Target, an acetyltransferase (GNAT) family protein from Hyphomicrobiales: MSADITIRKAEADHAREVEACARAAYEKFVPLIGREPAPMVADFARQIARGIVEIAVDPAGRVAGFMVRYPRGAHLHIENLAIHPAFQGQGLGTRLLRRAEDTARELGLTTLELYTNAKMSEALAFYPARGFVEIDRRWEAGFDRVYFRKDLPDRTS

Starting design, a 67-residue minibinder: MIEEEIKKELEKLIEEYGIDEEDYYPFLMFLKKKGVSAERIVLFGKFLYENKEEVKKNPELLFKFVE

A model of the two together, with the target as the first chain:
């Protein structure tokens, strides 16, 4: 089902579709949070220009999902992972996450980290199922944030 | 010659991209492409993360990592 979808670096001409994907994926959380979540309204054109965005694209060229990730100290930080609702249930989130693991290894980083709003219940199930462990919960900026970490195994040992 | 290329790219980082976490990724990928070890790339990223305020005041601190 997702076999025809490819994962690649986003280019400048993908910015509008990444934005549309983010809006479609996050819109359901606006009533729960009381505002547009930061990952919904990020400056995607700037992030794409910095090379920190990968996209999942179908054969028709539609953006089915994307990830924003970059080094932060000794770990790779996952800032944003979103799958368009029309493409959910096909393992695309897992595929994007595996690309992030490859990126971390290429840069010599051994840990992935992220946080998410506790009201994003799908994320709270998604990351533990993929080997992340909860390392903290903090009340920050009016939100209950859940912090996740995954240590990457040494593939040469 | 490679040292000169890295020095020019570092100037570009300081003046065009910026030194925030979201901004310096292209410089790290440039270093990787030039064969800089993963260990040195990690050290550079950690230095920036840990010393961002000092580097903003004195960007010359970054040049010690391209010697």
């Amino acid at each position: 089902m997702s076999a025809d979808i490819t994962i690649r670096k986003a280019e400048a001409d993908h910015a509008r579709e990444v934005e549309a994907c983010a809006r479609a994926a996050y819109e359901k959380f606006v009533p729960l949070i009381g505002r547009e979540p930061a990952p919904m309204v990020a400056d995607f054109a700037r992030q794409i220009a910095r090379g920190i965005v990968e996209i999942a694209v179908d054969p028709a060229g539609r953006v089915a999902g994307f990830m924003v990730r970059y080094p932060r100290g000794a770990h790779l930080h996952i800032e944003n992972l979103a799958i368009h609702p029309a493409f959910q249930g096909q393992g695309l989130g897992t595929r994007l996450l595996r690309r992030a693991e490859d990126t971390a290894r290429e840069l010599g980083l051994t840990t992935l980290e992220l946080y998410t709003n506790a009201k994003m219940s799908e994320a709270l199930a998604f990351y533990p199922a993929r080997g992340f462990v909860e390392i903290d919960r903090r009340w920050e900026a009016g939100f209950d944030r859940v912090y996740f970490r995954k240590d990457l195994p040494d593939r040469t040992s | 010659m490679i040292e000169e290329e890295i020095k020019k790219e570092l100037e570009k980082l300081i003046e065009e991209y910026g030194i925030d976490e979201e901004d310096y990724y292209p410089f790290l990928m440039f270093l990787k492409k030039k064969g800089v070890s993963a260990e040195r790339i990690v050290l550079f990223g950690k230095f920036l993360y840990e010393n961002k305020e000092e580097v903003k005041k004195n960007p010359e601190l970054l040049f010690k990592f391209v010697e």

The site combines basic side chains (Arg46, Arg50, Arg72), a largely nonpolar patch (Ile52, Tyr70, Pro71) and a helix end (Glu106 to Gly108). The binder's second helix supplies Glu21, Glu22 and Asp23 for salt bridges with those arginines, while its third rests on the target's Gly73 and Gly108. All structures and effects on binding here come from computation, not experiment.

## Design 1

Changing glutamate 21 to aspartate and valine 66 to isoleucine has a negative predicted effect. Glu21 normally lies against the target's Tyr70 and pairs with Arg72, whereas Val66 makes no lasting contact. The variant cannot be placed reliably, and neither substitution can be singled out.

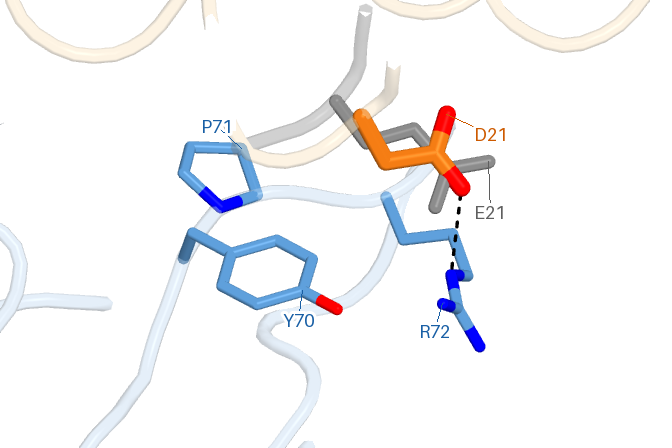
Glutamate 21 to aspartate, old side chain gray and new orange, with the target's Tyr70, Pro71 and Arg72 in blue. Here and below, any dashes link polar atoms that lie close in one sampled model; the text goes by what most predictions agree on, which may be fewer bonds.

## Design 2

Glutamate 21 to aspartate, lysine 32 to arginine and valine 42 to alanine together score above the start. Asp21 keeps the salt bridge to the target's Arg72, and Arg32 stays against Glu106. Ala42 still touches the target's Gly108 and adds a backbone-to-backbone hydrogen bond with Leu107, perhaps because a smaller side chain allows a closer approach.

The binder's Tyr25 and Ile41 also reach that leucine, and Tyr24 meets the target's Pro71, while Lys46 leaves Gly73. Credit belongs to the set, which becomes the working design.

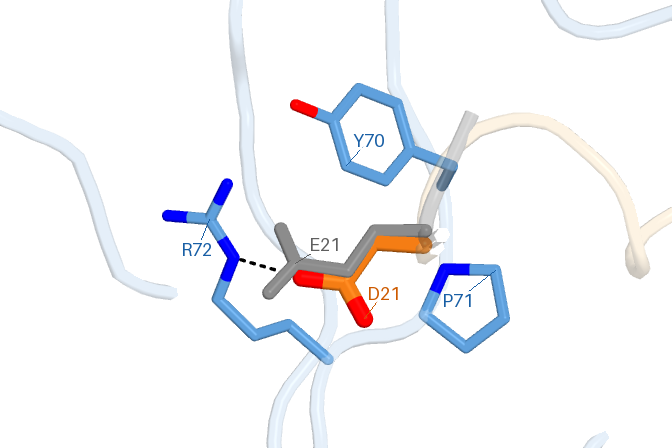
Glutamate 21 to aspartate beside the target's Tyr70, Pro71 and Arg72.

## Design 3

Glutamate 22 to lysine with isoleucine 41 to valine is predicted to be harmful. Lys22 trades the salt bridge with the target's Arg46 for one with Glu79, but brings positive charge near Arg50, and the binder's Tyr17 loses its backbone hydrogen bond to that arginine. Val41 still touches the target's Leu107, so the charge reversal is the likelier cause.

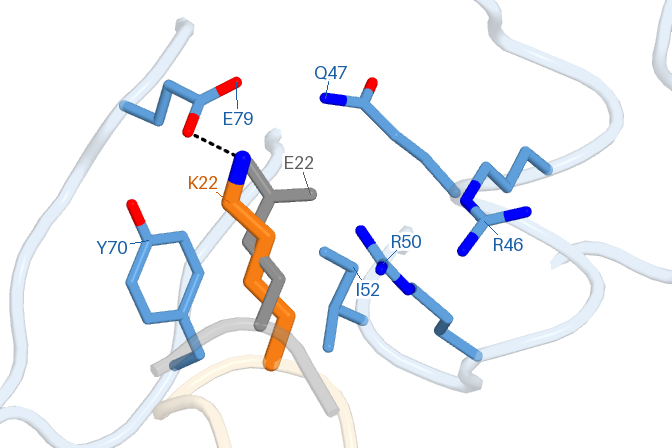
Glutamate 22 to lysine among the target's Arg46, Arg50 and Glu79.

## Design 4

Tyrosine 49 to aspartate scores far below the working design, leaving no dependable binding model. The ring on the third helix had covered the target's Arg72 and Gly73. An acid might seem a good partner for arginine, but aspartate probably cannot replace that broad surface.

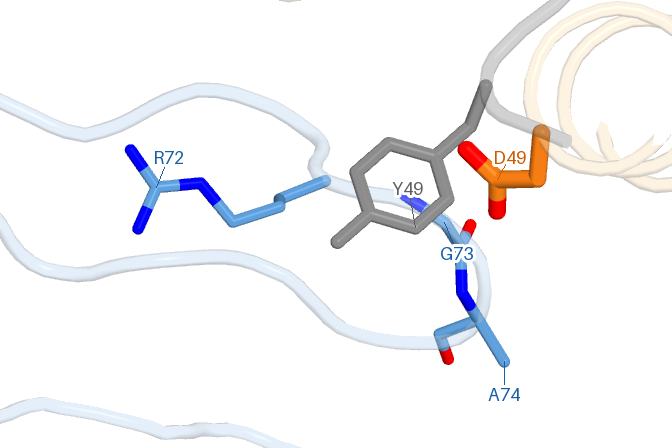
Tyrosine 49 to aspartate, overlaid on the earlier pose, near the target's Arg72 and Gly73.

## Design 5

For glutamate 16 to leucine, aspartate 21 to proline and glutamate 22 to glycine, the predicted effect is strongly negative, and the placement becomes uncertain. Glu16 only grazed the target's Arg50, but the other acids paired with Arg72 and Arg46. Besides removing those charges, proline and glycine may unsettle the second helix.

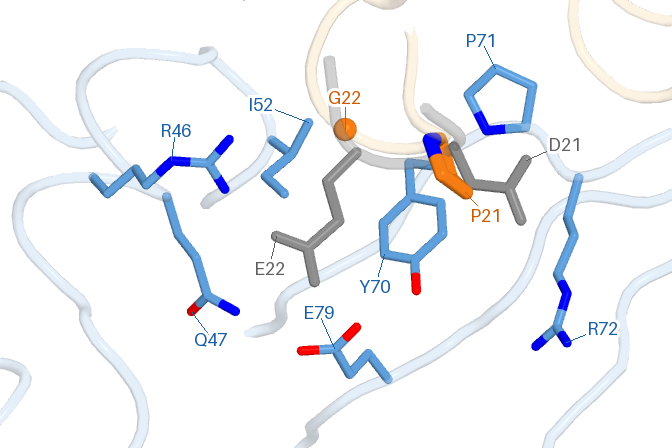
Aspartate 21 to proline and glutamate 22 to glycine near the target's Arg46, Tyr70 and Arg72.

## Design 6

Isoleucine 2 to threonine plus tyrosine 24 to glutamine is predicted to be helpful, and both carry forward. Position 2, in a loop, stays off the interface. Gln24 gives up the tyrosine's contact with the target's Pro71, while the binder's Tyr17 gains a hydrogen bond to the backbone of the target's Ala49. The ring appears dispensable, though the contacts do not clearly explain the gain.

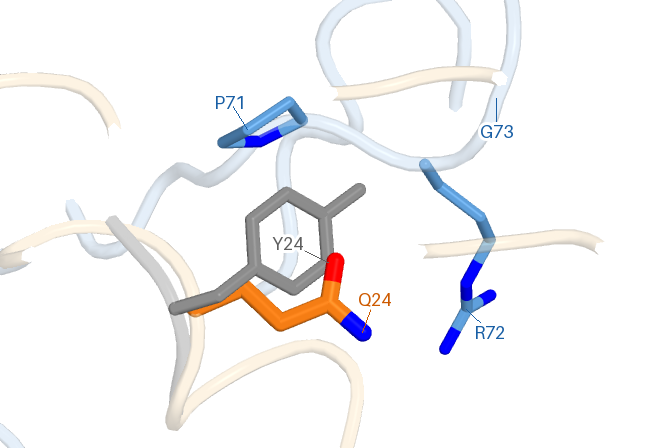
Tyrosine 24 to glutamine beside the target's Pro71, Arg72 and Gly73.

## Design 7

Glutamate 22 to arginine, leucine 28 to tyrosine and alanine 38 to leucine score well below the working design, with no trustworthy complex. Glu22 had paired with the target's Arg46 and hydrogen-bonded to Gln47, Leu28 lay on Pro71, and Ala38 skimmed Arg105 through Gly108. Charge repulsion or added bulk could be responsible.

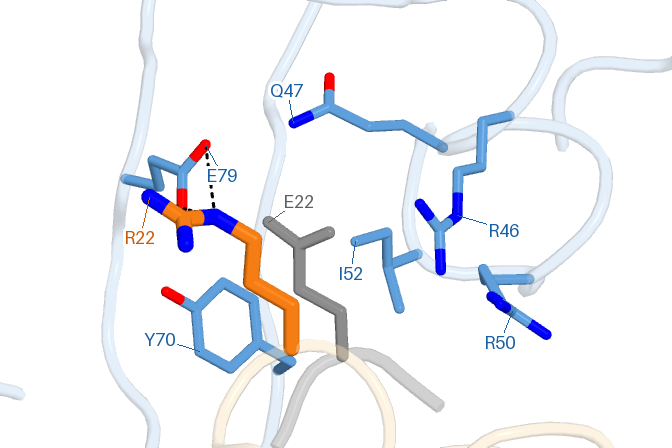
Glutamate 22 to arginine near the target's Arg46, Gln47 and Arg50.

## Design 8

Returning aspartate 21 to glutamate and arginine 32 to lysine is predicted to be very harmful. No convincing placement remains, although both charges are preserved and these residues contacted the target's Arg72 and Glu106 in the starting design. Their suitability seems to depend on the surrounding sequence.

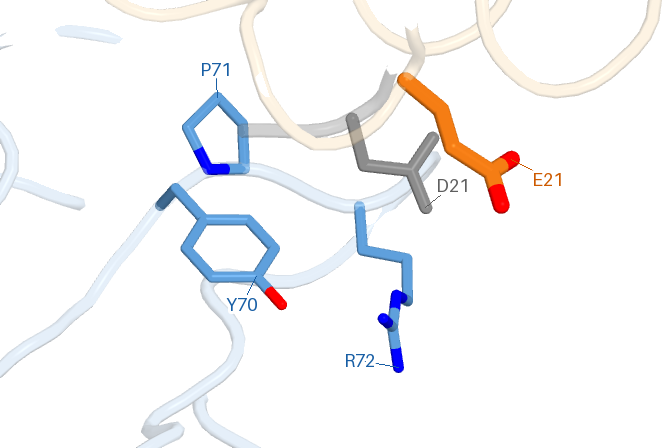
Aspartate 21 to glutamate, overlaid on the earlier pose, by the target's Tyr70 and Arg72.

## Design 9

Methionine 29 to alanine with alanine 42 to valine has a large negative predicted effect, and the binding mode is unresolved. Met29 only brushed the target's Leu107, whereas Ala42 bonded to its backbone and touched Gly108. A branched valine may obstruct that close approach, though the methionine could matter too.

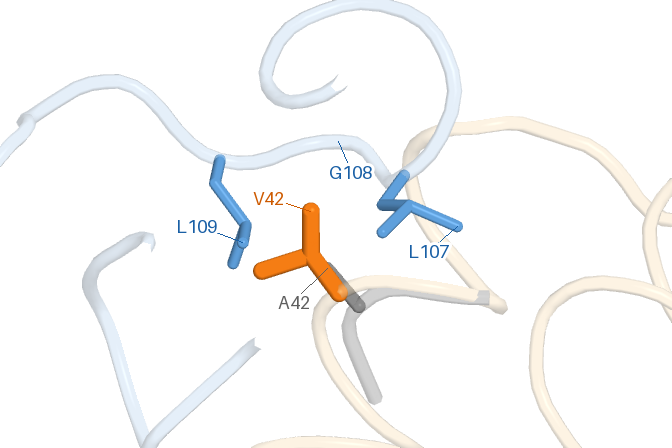
Alanine 42 to valine, overlaid on the earlier pose, near the target's Leu107, Gly108 and Leu109.

## Design 10

Phenylalanine 44 to methionine scores above the working design and replaces it. Neither side chain holds a contact with the target, so the effect is presumably indirect, through the seating of the third helix. The binder's Met29 now touches the target's Glu106, and Arg32 hydrogen-bonds to that glutamate's backbone. In exchange, the hydrogen bonds to the target's Ala49 and Leu107 disappear, as does Tyr25's contact with Pro71.

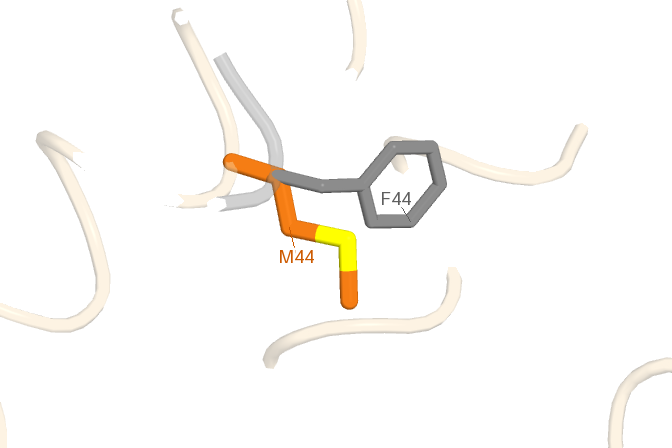
Phenylalanine 44 to methionine, with no target residue close enough to draw.

## Design 11

The predicted effect of glutamate 22 to phenylalanine is strongly negative, with no credible docking. Glu22 lies against the target's Ile52 and Tyr70, which might invite an aromatic ring, and sits near the like-charged Glu79. Its salt bridge with the target's Arg46 apparently outweighs both considerations, or the ring simply does not fit.

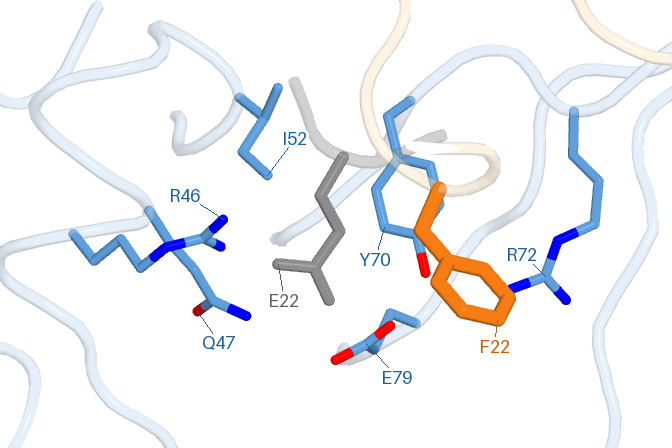
Glutamate 22 to phenylalanine, overlaid on the earlier pose, among the target's Arg46, Ile52 and Tyr70.

## Design 12

Glutamate 22 to tyrosine, alanine 38 to aspartate and tyrosine 49 to glutamine are predicted to be very harmful together. The variant, which cannot be positioned reliably, lacks both the acid for the target's Arg46 and the ring over Arg72 and Gly73. It also adds negative charge near the target's Glu106, so several causes are plausible.

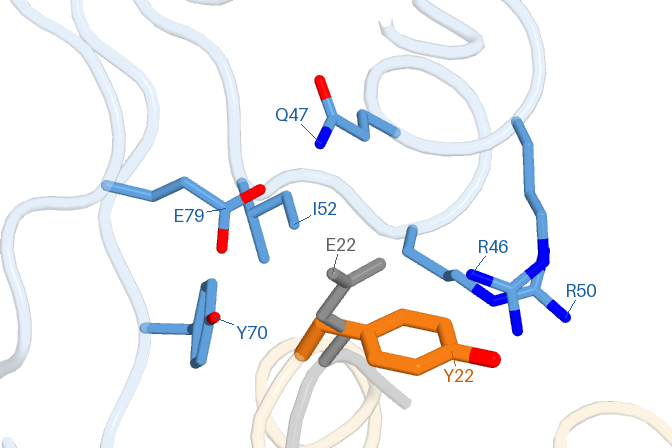
Glutamate 22 to tyrosine, overlaid on the earlier pose, near the target's Arg46, Ile52 and Tyr70.

## Design 13

With aspartate 21 to glutamate, glutamate 22 to phenylalanine and aspartate 23 to asparagine, the binder scores far below the working design. Asp23 had bridged the target's Arg46 and Arg50, which neutral asparagine cannot do by charge pairing. The placement is doubtful, but Phe22 alone already had that effect.

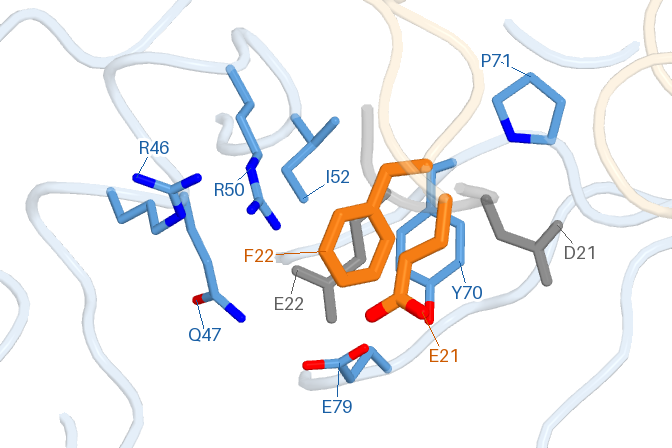
Aspartate 21 to glutamate and glutamate 22 to phenylalanine near the target's Arg46, Arg50 and Tyr70.

## Design 14

Alanine 42 to valine alone has a sharply negative predicted effect, leaving no well-defined complex. Alanine sits against the target's Gly108, where extra bulk probably crowds the backbone. Valine was accommodated in the starting design, so this preference may be specific to the current sequence.

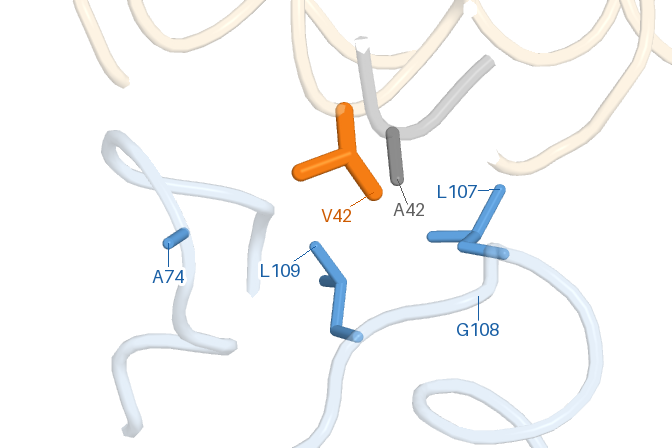
Alanine 42 to valine beside the target's Ala74, Leu107 and Gly108.

## Design 15

Aspartate 21 to glutamate with glutamate 22 to phenylalanine is predicted to be highly harmful. Keeping Asp23 and a negative charge for the target's Arg72 does not restore a reliable model, consistent with position 22 needing its own link to Arg46.

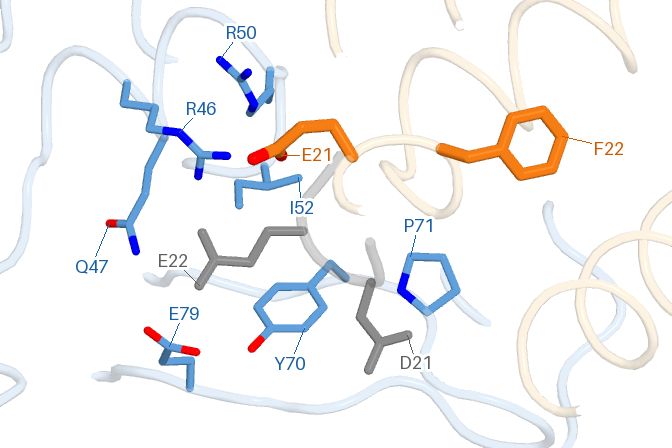
Aspartate 21 to glutamate and glutamate 22 to phenylalanine, overlaid on the earlier pose, by the target's Arg46 and Tyr70.

## Design 16

Glutamate 22 to aspartate, aspartate 23 to glutamate and tyrosine 49 to arginine score far below the working design, and the orientation is unclear. The acids keep their charge but change their reach toward the target's Arg46 and Arg50, while position 49 swaps a ring for positive charge beside Arg72. Either could explain the loss.

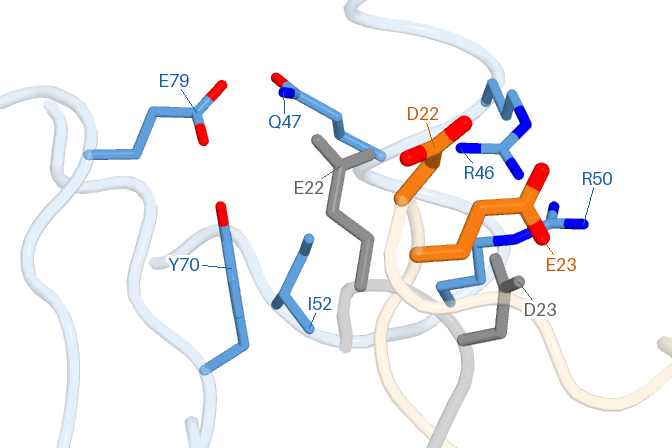
Glutamate 22 to aspartate and aspartate 23 to glutamate, overlaid on the earlier pose, near the target's Arg46 and Arg50.

## Design 17

For isoleucine 41 to arginine, the predicted effect is strongly negative, with no reliable fit. Ile41 makes a hydrophobic contact with the target's Leu107, and a long, charged side chain is probably a poor substitute.

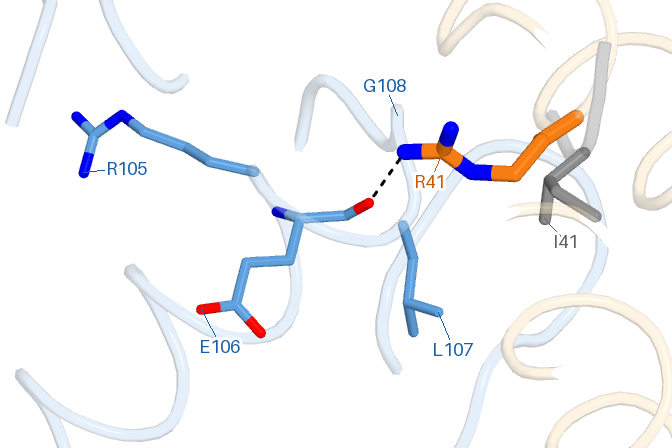
Isoleucine 41 to arginine beside the target's Arg105 through Gly108.

## Design 18

Tyrosine 25 to isoleucine is predicted to be very harmful, again leaving the placement unsettled. The tyrosine spans the target's Gly51, Ile52 and Leu107. Isoleucine is hydrophobic but shorter and branched, so it likely cannot cover the same surface.

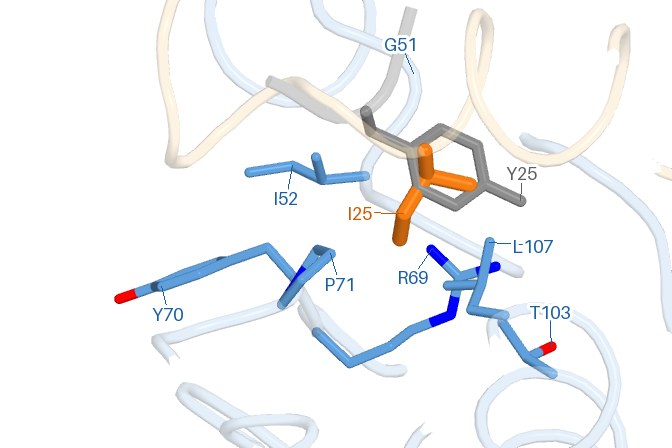
Tyrosine 25 to isoleucine among the target's Gly51, Ile52 and Leu107.

## What the predictions favor

Design 10 is best overall, scoring far above the start with a confidently modelled interface: MTEEEIKKELEKLIEEYGIDDEDQYPFLMFLRKKGVSAERIALMGKFLYENKEEVKKNPELLFKFVE

It carries Thr2, Asp21, Gln24, Arg32, Ala42 and Met44.

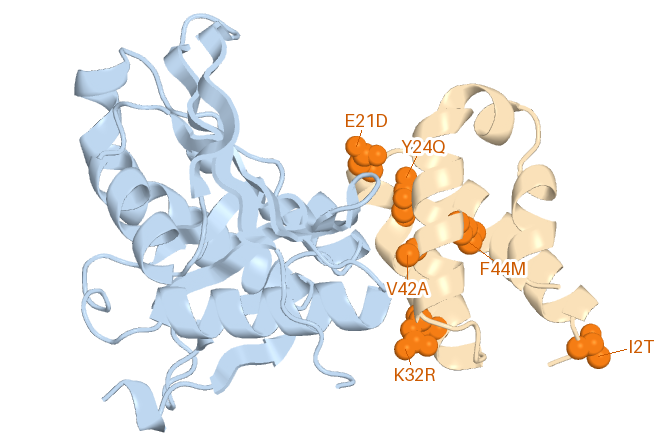
The final complex, target pale blue and binder pale orange, with side chains that differ from the start as orange spheres.

The predictions favor an acidic stretch on the binder's second helix: Asp21 for the target's Arg72, Glu22 for Arg46, and Asp23 for Arg46 and Arg50. They also favor broad aromatic surfaces at binder positions 25 and 49, hydrophobic Ile41 against the target's Leu107, and small Ala42 against Gly108.

The binder's Tyr17 and Pro26 support the interface at the target's Arg50, Leu28 at Pro71, and Met29 and Arg32 at Glu106. Away from the target, methionine is preferred to phenylalanine at binder position 44.

In this binder, the clearest things to avoid are phenylalanine at 22, isoleucine at 25, arginine at 41, valine at 42 and aspartate at 49, each predicted to be harmful alone. Positive charge at 22 and changes in acid length in the final acidic stretch also look risky, though that evidence comes only from combined substitutions.